Scientist: The target is a UBP-type domain-containing protein from Sphingobacteriaceae: MKEETCEHIRQVTEVTIGDEYLCEECMKVGGTWVHLRTCQTCGVTLCCDTSPAQHMTAHYHATGHPVIASAEPGERWLWCYPDEQIARY

The starting minibinder is: NQKKIKKAIKLFIKKVKKAGAKTEDEFFDLYKELTKDLSSEEKKQVLKSITRYLLKNGYNVSFDP

Backbone model:
Amino acid sequence: MKEETCEHIRQVTEVTIGDEYLCEECMKVGGTWVHLRTCQTCGVTLCCDTSPAQHMTAHYHATGHPVIASAEPGERWLWCYPDEQIARY
Amino acid sequence: NQKKIKKAIKLFIKKVKKAGAKTEDEFFDLYKELTKDLSSEEKKQVLKSITRYLLKNGYNVSFDP
């Protein structure tokens, strides 16, 4: 058992990845993204911090939803914003 | 602190080039090993830098939020 994994990440029992490979907010404004993340609380897929708009981080600041998963093919990791922790699954 | 961050980044890059680490698990394990004695803030800075390196060098693997 990994005691290093924070409680927010541990509460994610089944990881959800968005069905469509797009950032919902970038689509609204004609923006671009580099990588995508899916919120584990509400299921929205938004762009990463390397992307110009950083929509997923803005989503965290607006909602407080703590955990995201990479939506990139072949990537199996979670990030917890409050605890600033990355964990593989 | 900046010295430790730069050292960890340089060692990560050196080992990736030498060993040809190609899987997400291998990159993650290397990151954990090289940053185990660093502070949370230092770990975060190393993570951002190695993610940028991997992207620039054609590794389609990312760890930034």

Colleague: Every structure and binding effect here is a computed estimate, which only experiments could confirm.

Scientist: What does the first step, Y59F in a binder loop, do?

Colleague: The starting design has no reliable docked position, so Tyr59 has no known partner. Predicted binding is essentially unchanged. Phe59, lacking the hydroxyl, makes no lasting target contact, and the start remains the parent.

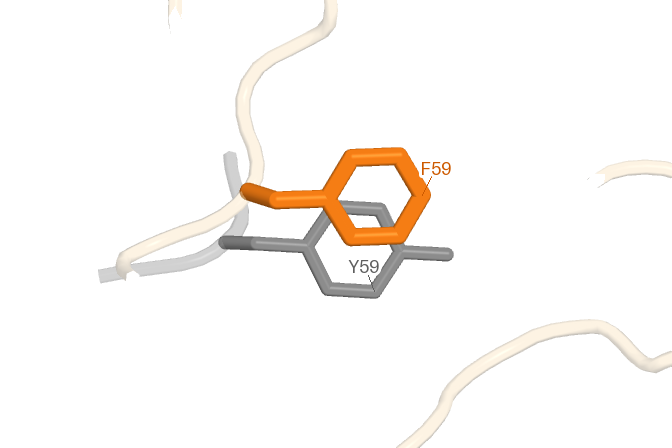
Y59F, with the old side chain gray and the new one orange; target residues, blue in close-ups, are too distant to appear. The close-ups each come from a single predicted structure, whose polar contacts are dashed; some don't hold up in repeat predictions, and the text doesn't count them.

Scientist: What about the loop substitutions V61T and S62E together?

Colleague: Neither original residue has a dependable contact. The pair underperforms in silico and is dropped. This variant's placement is also uncertain, so contacts cannot explain the loss.

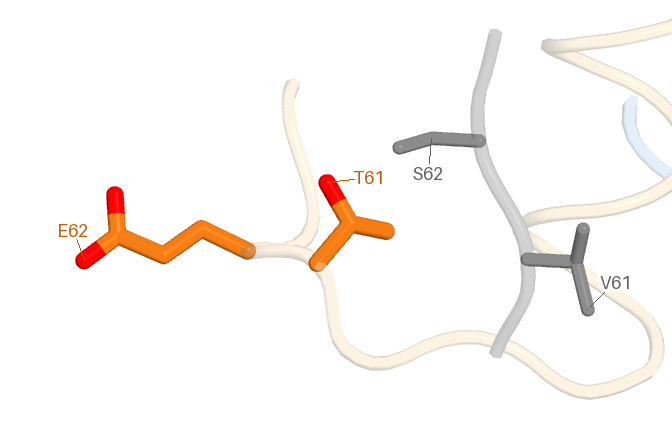
V61T and S62E, with the old binder laid onto the new pose and no target residue nearby.

Scientist: And S40N in helix 3, with V61I in the loop?

Colleague: Again the old residues have no established partners. Predicted binding is stronger, and this becomes the parent. Asn40 brushes the target's Asp83, and Ile61 grazes its Glu75. The slightly larger side chains may help seat the binder, but neither can be credited alone.

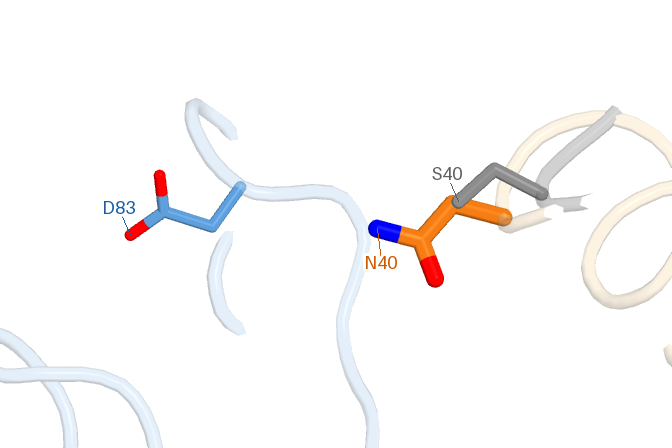
S40N beside target Asp83.

Scientist: Next come E24D in helix 2 and F63L in the loop. What do those positions touch?

Colleague: Binder Glu24 rests against target Glu75 and hydrogen-bonds to the backbone of Arg76, while binder Phe63 lies on target Trp77 and Ile86. The variant underperforms in silico and no longer docks convincingly. Aspartate may be too short for that hydrogen bond, though both substitutions could contribute.

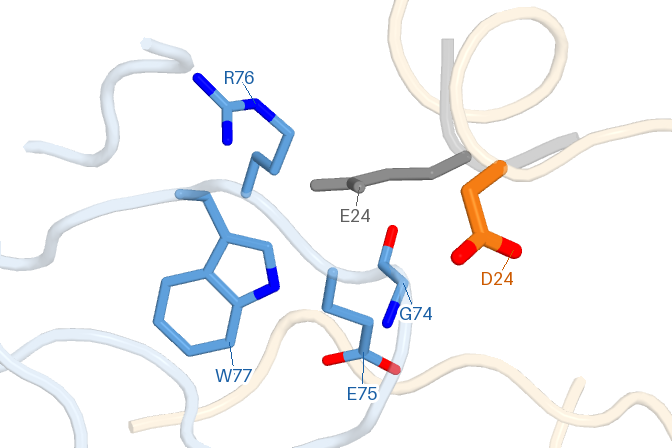
E24D near target Glu75, Arg76 and Trp77.

Scientist: How does D64E fare, near the binder's tip?

Colleague: Asp64 forms a salt bridge and a backbone hydrogen bond with target Arg37, and hydrogen-bonds to Thr50's side chain and backbone. Predicted binding stays about level, so the parent stands. Glu64 keeps the backbone bond to Arg37 and the side-chain bond to Thr50 but loses the rest, and binder Leu55 leaves target Val34. Apparently what remains is enough.

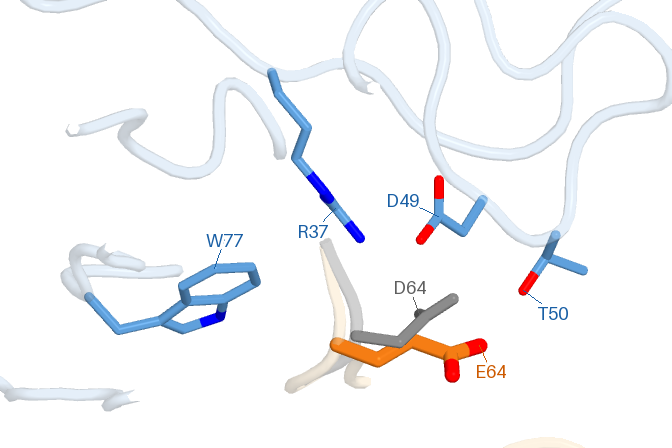
D64E among target Arg37, Asp49, Thr50 and Trp77.

Scientist: And D64H, replacing that same partner of Arg37 and Thr50?

Colleague: Predicted binding is weaker, and the binder's placement becomes doubtful. Histidine is bulkier and mostly uncharged. Since glutamate is tolerated, an acidic group probably suits the surroundings of the target's positive Arg37, even without a steady salt bridge.

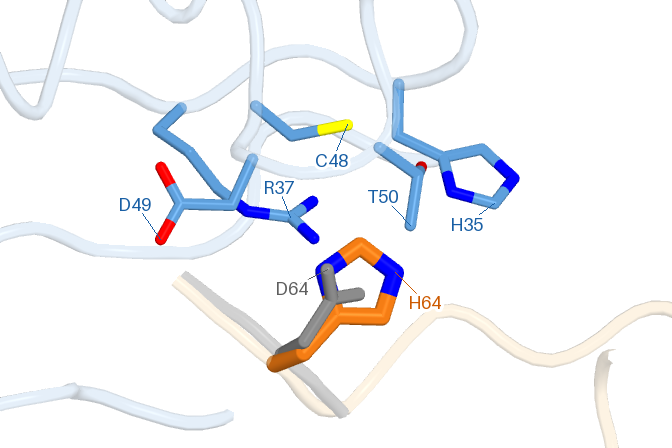
D64H near target His35, Arg37, Asp49 and Thr50.

Scientist: What happens when E41K reverses a charge in helix 3?

Colleague: Glu41 has no persistent target contact. The substitution outperforms the parent in silico and is carried forward. Lys41 just reaches target Glu84, so the likely benefit is a positive charge replacing a negative one near an acidic patch.

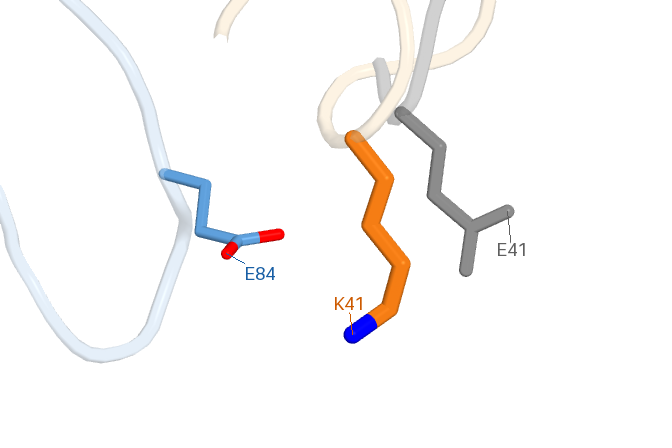
E41K beside target Glu84.

Scientist: Now K32Y in helix 2, combined with L47F in helix 3?

Colleague: Lys32 has no regular partner, whereas Leu47 nestles against target Trp79 and Ile86. Predicted binding weakens, with no trustworthy docking left. Phenylalanine might crowd a spot that fits leucine, but its effect cannot be separated from that of K32Y.

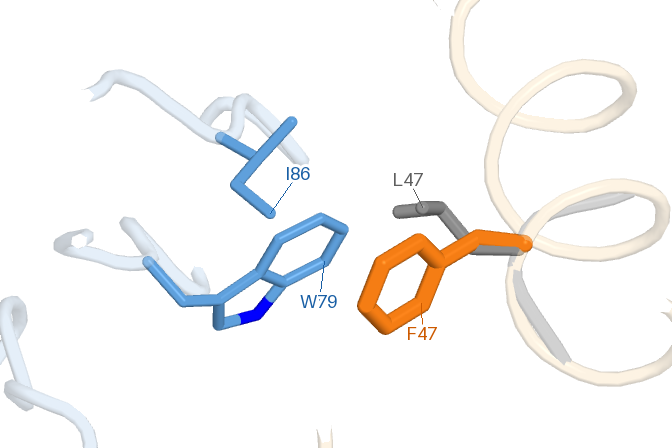
L47F near target Trp79 and Ile86, with the variant laid onto the earlier design's pose.

Scientist: What does F63L do alone, where Phe63 meets target Trp77 and Ile86?

Colleague: It performs about like the parent in silico and is not kept. Leu63 only skims those residues, so a smaller hydrophobic group seems sufficient. That casts suspicion on E24D in the earlier pair, although the parent has changed since.

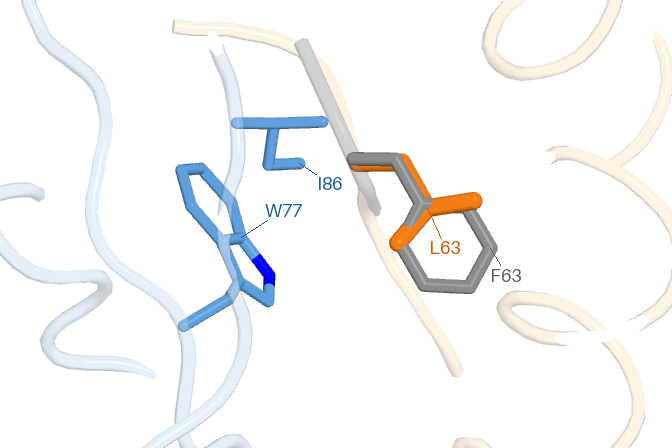
F63L beside target Trp77 and Ile86.

Scientist: What about P65K, at the binder's last residue?

Colleague: Pro65 sits against target Trp79 and Tyr81, and its backbone hydrogen-bonds to Arg37 and Asp49. Predicted binding is far weaker, and no definite docked arrangement survives. Proline's compact ring probably suits the aromatic surface and holds the backbone in shape. Lysine is flexible and brings a positive charge near Arg37.

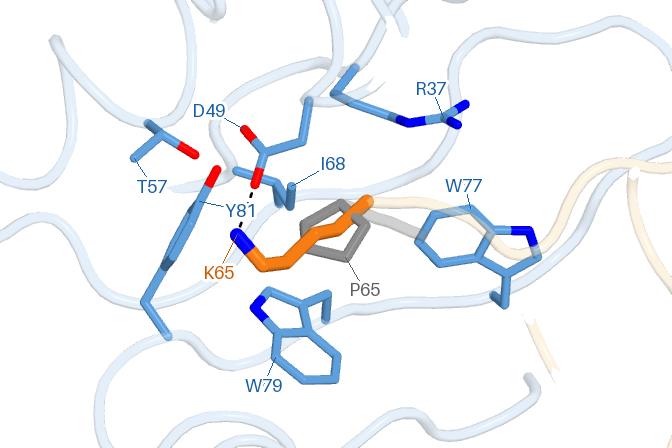
P65K among target Arg37, Asp49, Trp79 and Tyr81.

Scientist: And F63Y, adding a hydroxyl to the ring that rests on target Trp77 and Ile86?

Colleague: That underperforms in silico. Tyr63 still lies against both, so the contacts alone don't explain it. With phenylalanine and leucine both tolerated, a polar hydroxyl may be costly in this greasy spot.

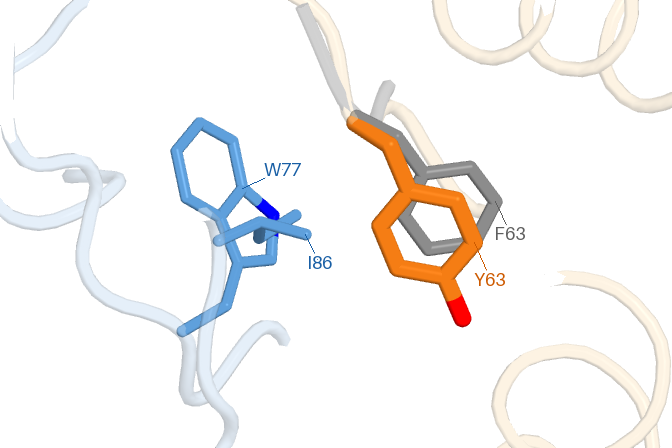
F63Y beside target Trp77 and Ile86.

Scientist: How does K36E, in a binder loop, turn out?

Colleague: Lys36 makes no sustained target contact. Predicted binding is much the same, and the parent stays. Glu36 finds no partner either, though binder Lys44 now leans on target Glu84. Charge at position 36 seems to matter little.

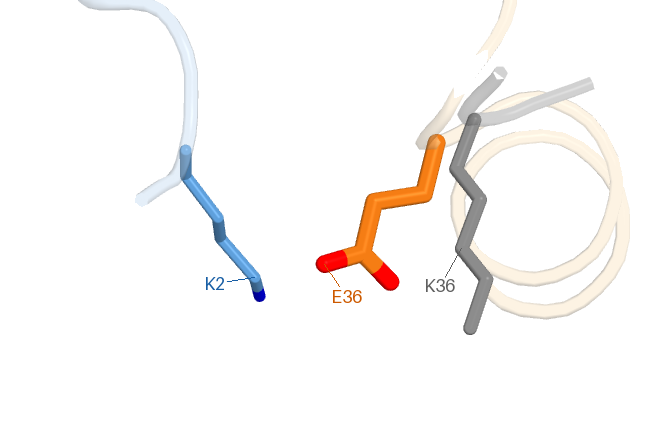
K36E with target Lys2.

Scientist: What if K41F replaces the lysine that grazes target Glu84?

Colleague: Predicted binding is weaker. Phe41 has no stable target contact, and it gives up the positive charge that presumably favors this acidic neighborhood.

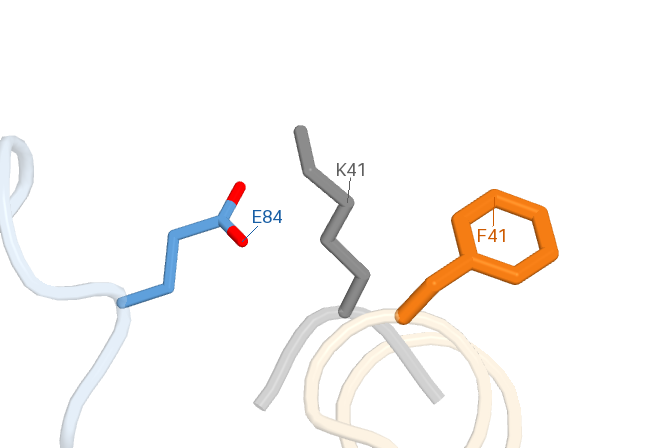
K41F near target Glu84.

Scientist: And K41Y, at that same light contact with Glu84?

Colleague: It underperforms in silico too. Tyr41 does brush the target's Glu84, so proximity appears insufficient. Lysine beats glutamate and both aromatic residues here, which points to its charge.

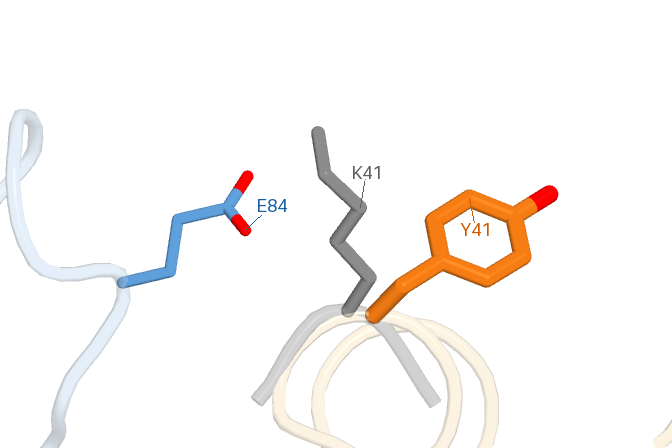
K41Y near target Glu84.

Scientist: What does D25E do in helix 2?

Colleague: Asp25 forms a salt bridge with target Arg88. With glutamate, predicted binding is stronger, giving a new parent. Glu25 now lies along Arg88, and binder Glu24 gains a salt bridge to that arginine while binder Asp29 loses one. Glu24 also comes close to the like-charged target Glu75. The longer side chain may allow a better overall fit around Arg88 despite that repulsion.

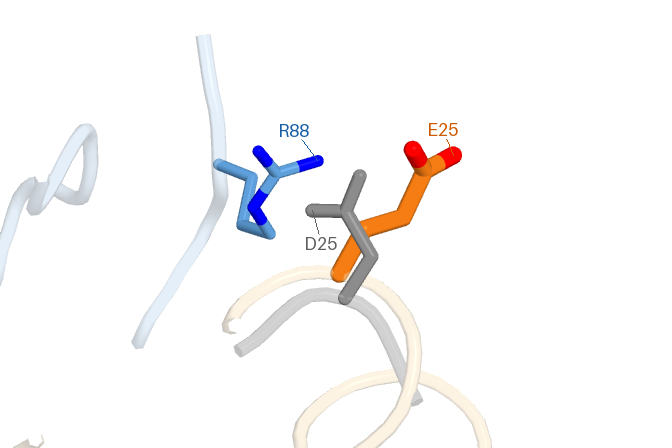
D25E beside target Arg88.

Scientist: What about N1S, Y31F, Y53W and F63L all at once?

Colleague: Asn1 at the terminus and Tyr53 in helix 3 have no steady partners. Tyr31 in helix 2 grazes target Ile86, and Phe63 rests on Trp77 and Ile86. The combination outperforms the parent in silico, and all are kept. Ser1 and Trp53 still lack partners, Phe31 brushes Ile86, and Leu63 lightly meets Trp77 and Ile86. Binder Asn40 settles against target Glu84, while binder Leu47 and Pro65 lose contact with target Trp79 and Tyr81, respectively. These shifts offer no clear explanation, and no single substitution earns the credit.

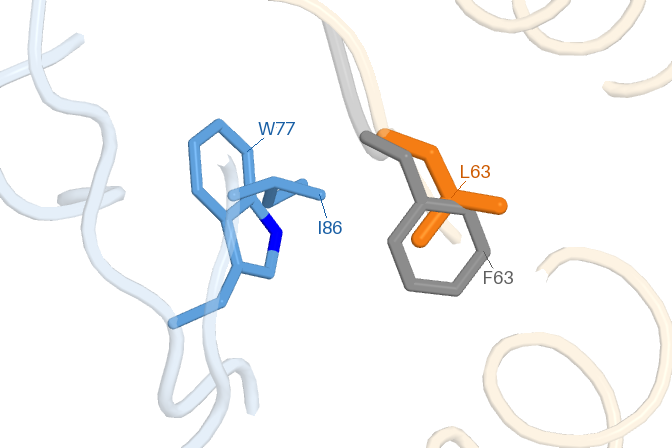
F63L beside target Trp77 and Ile86.

Scientist: And L34A in helix 2?

Colleague: Leu34 has no lasting contact with the target. Predicted binding is stronger, so the substitution stays. Ala34 has no such contact either, but binder Leu47 regains target Trp79, binder Ile61 fits against Glu75, and binder Asp64 against Cys48. The effect is probably indirect, with the small, helix-friendly alanine letting the binder settle differently.

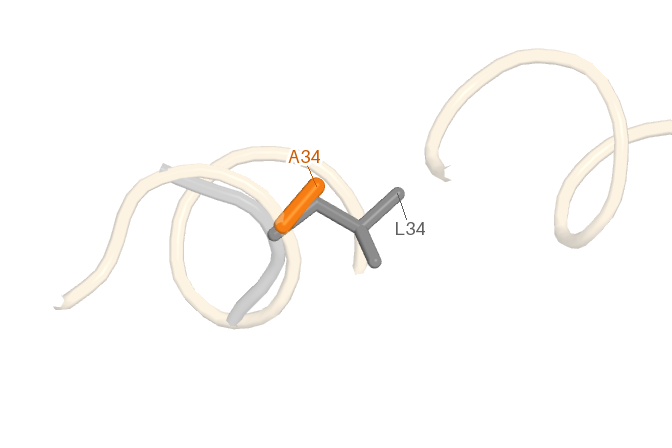
L34A, with no target residue close enough to draw.

Scientist: Which design comes out best overall?

Colleague: This last one, carrying N1S, D25E, Y31F, L34A, S40N, E41K, Y53W, V61I and F63L. It far outperforms the start in silico, and its interface is confidently predicted. Its sequence is: SQKKIKKAIKLFIKKVKKAGAKTEEEFFDLFKEATKDLSNKEKKQVLKSITRWLLKNGYNISLDP

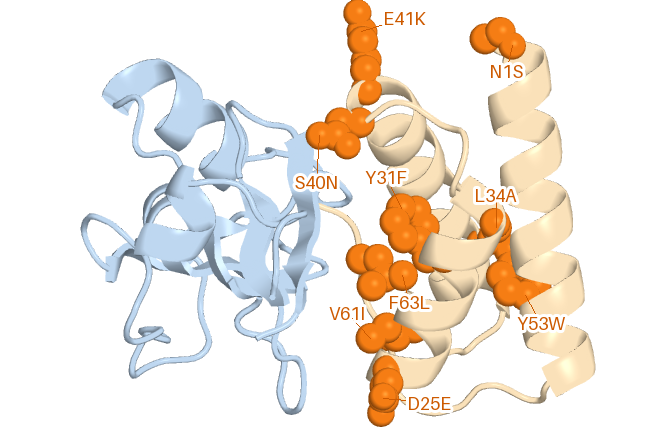
The final complex, with the target pale blue, the binder pale orange and side chains that differ from the start as orange spheres.

Scientist: So what does this target want from a binder?

Colleague: The predictions favor hydrophobic side chains over the target's strand residues Trp77, Trp79 and Ile86. Binder Phe28 covers Trp77 and Ile86, Leu47 meets Trp79 and Ile86, and Pro65 rests on Trp79. Position 63 accepts phenylalanine or leucine.

Around that patch, they favor complementary polar groups. Binder Glu24 and Glu25 engage target Arg88, and Asp64 engages Arg37 and Thr50. Binder Ser62 hydrogen-bonds to Arg37, Glu75 and Trp77, with neighboring Ile61 against Glu75. At the target's acidic Asp83 and Glu84, binder Asn40 supplies a hydrogen bond, Lys44 a salt bridge and Lys41 a nearby positive charge. Alanine is favored over leucine at binder position 34, outside the interface.

The predictions argue most strongly against lysine in place of binder Pro65, and also against histidine at 64, tyrosine at 63, and glutamate or aromatic residues at 41. E24D, L47F, K32Y, V61T and S62E deserve caution too, though each underperforms in silico only as part of a pair.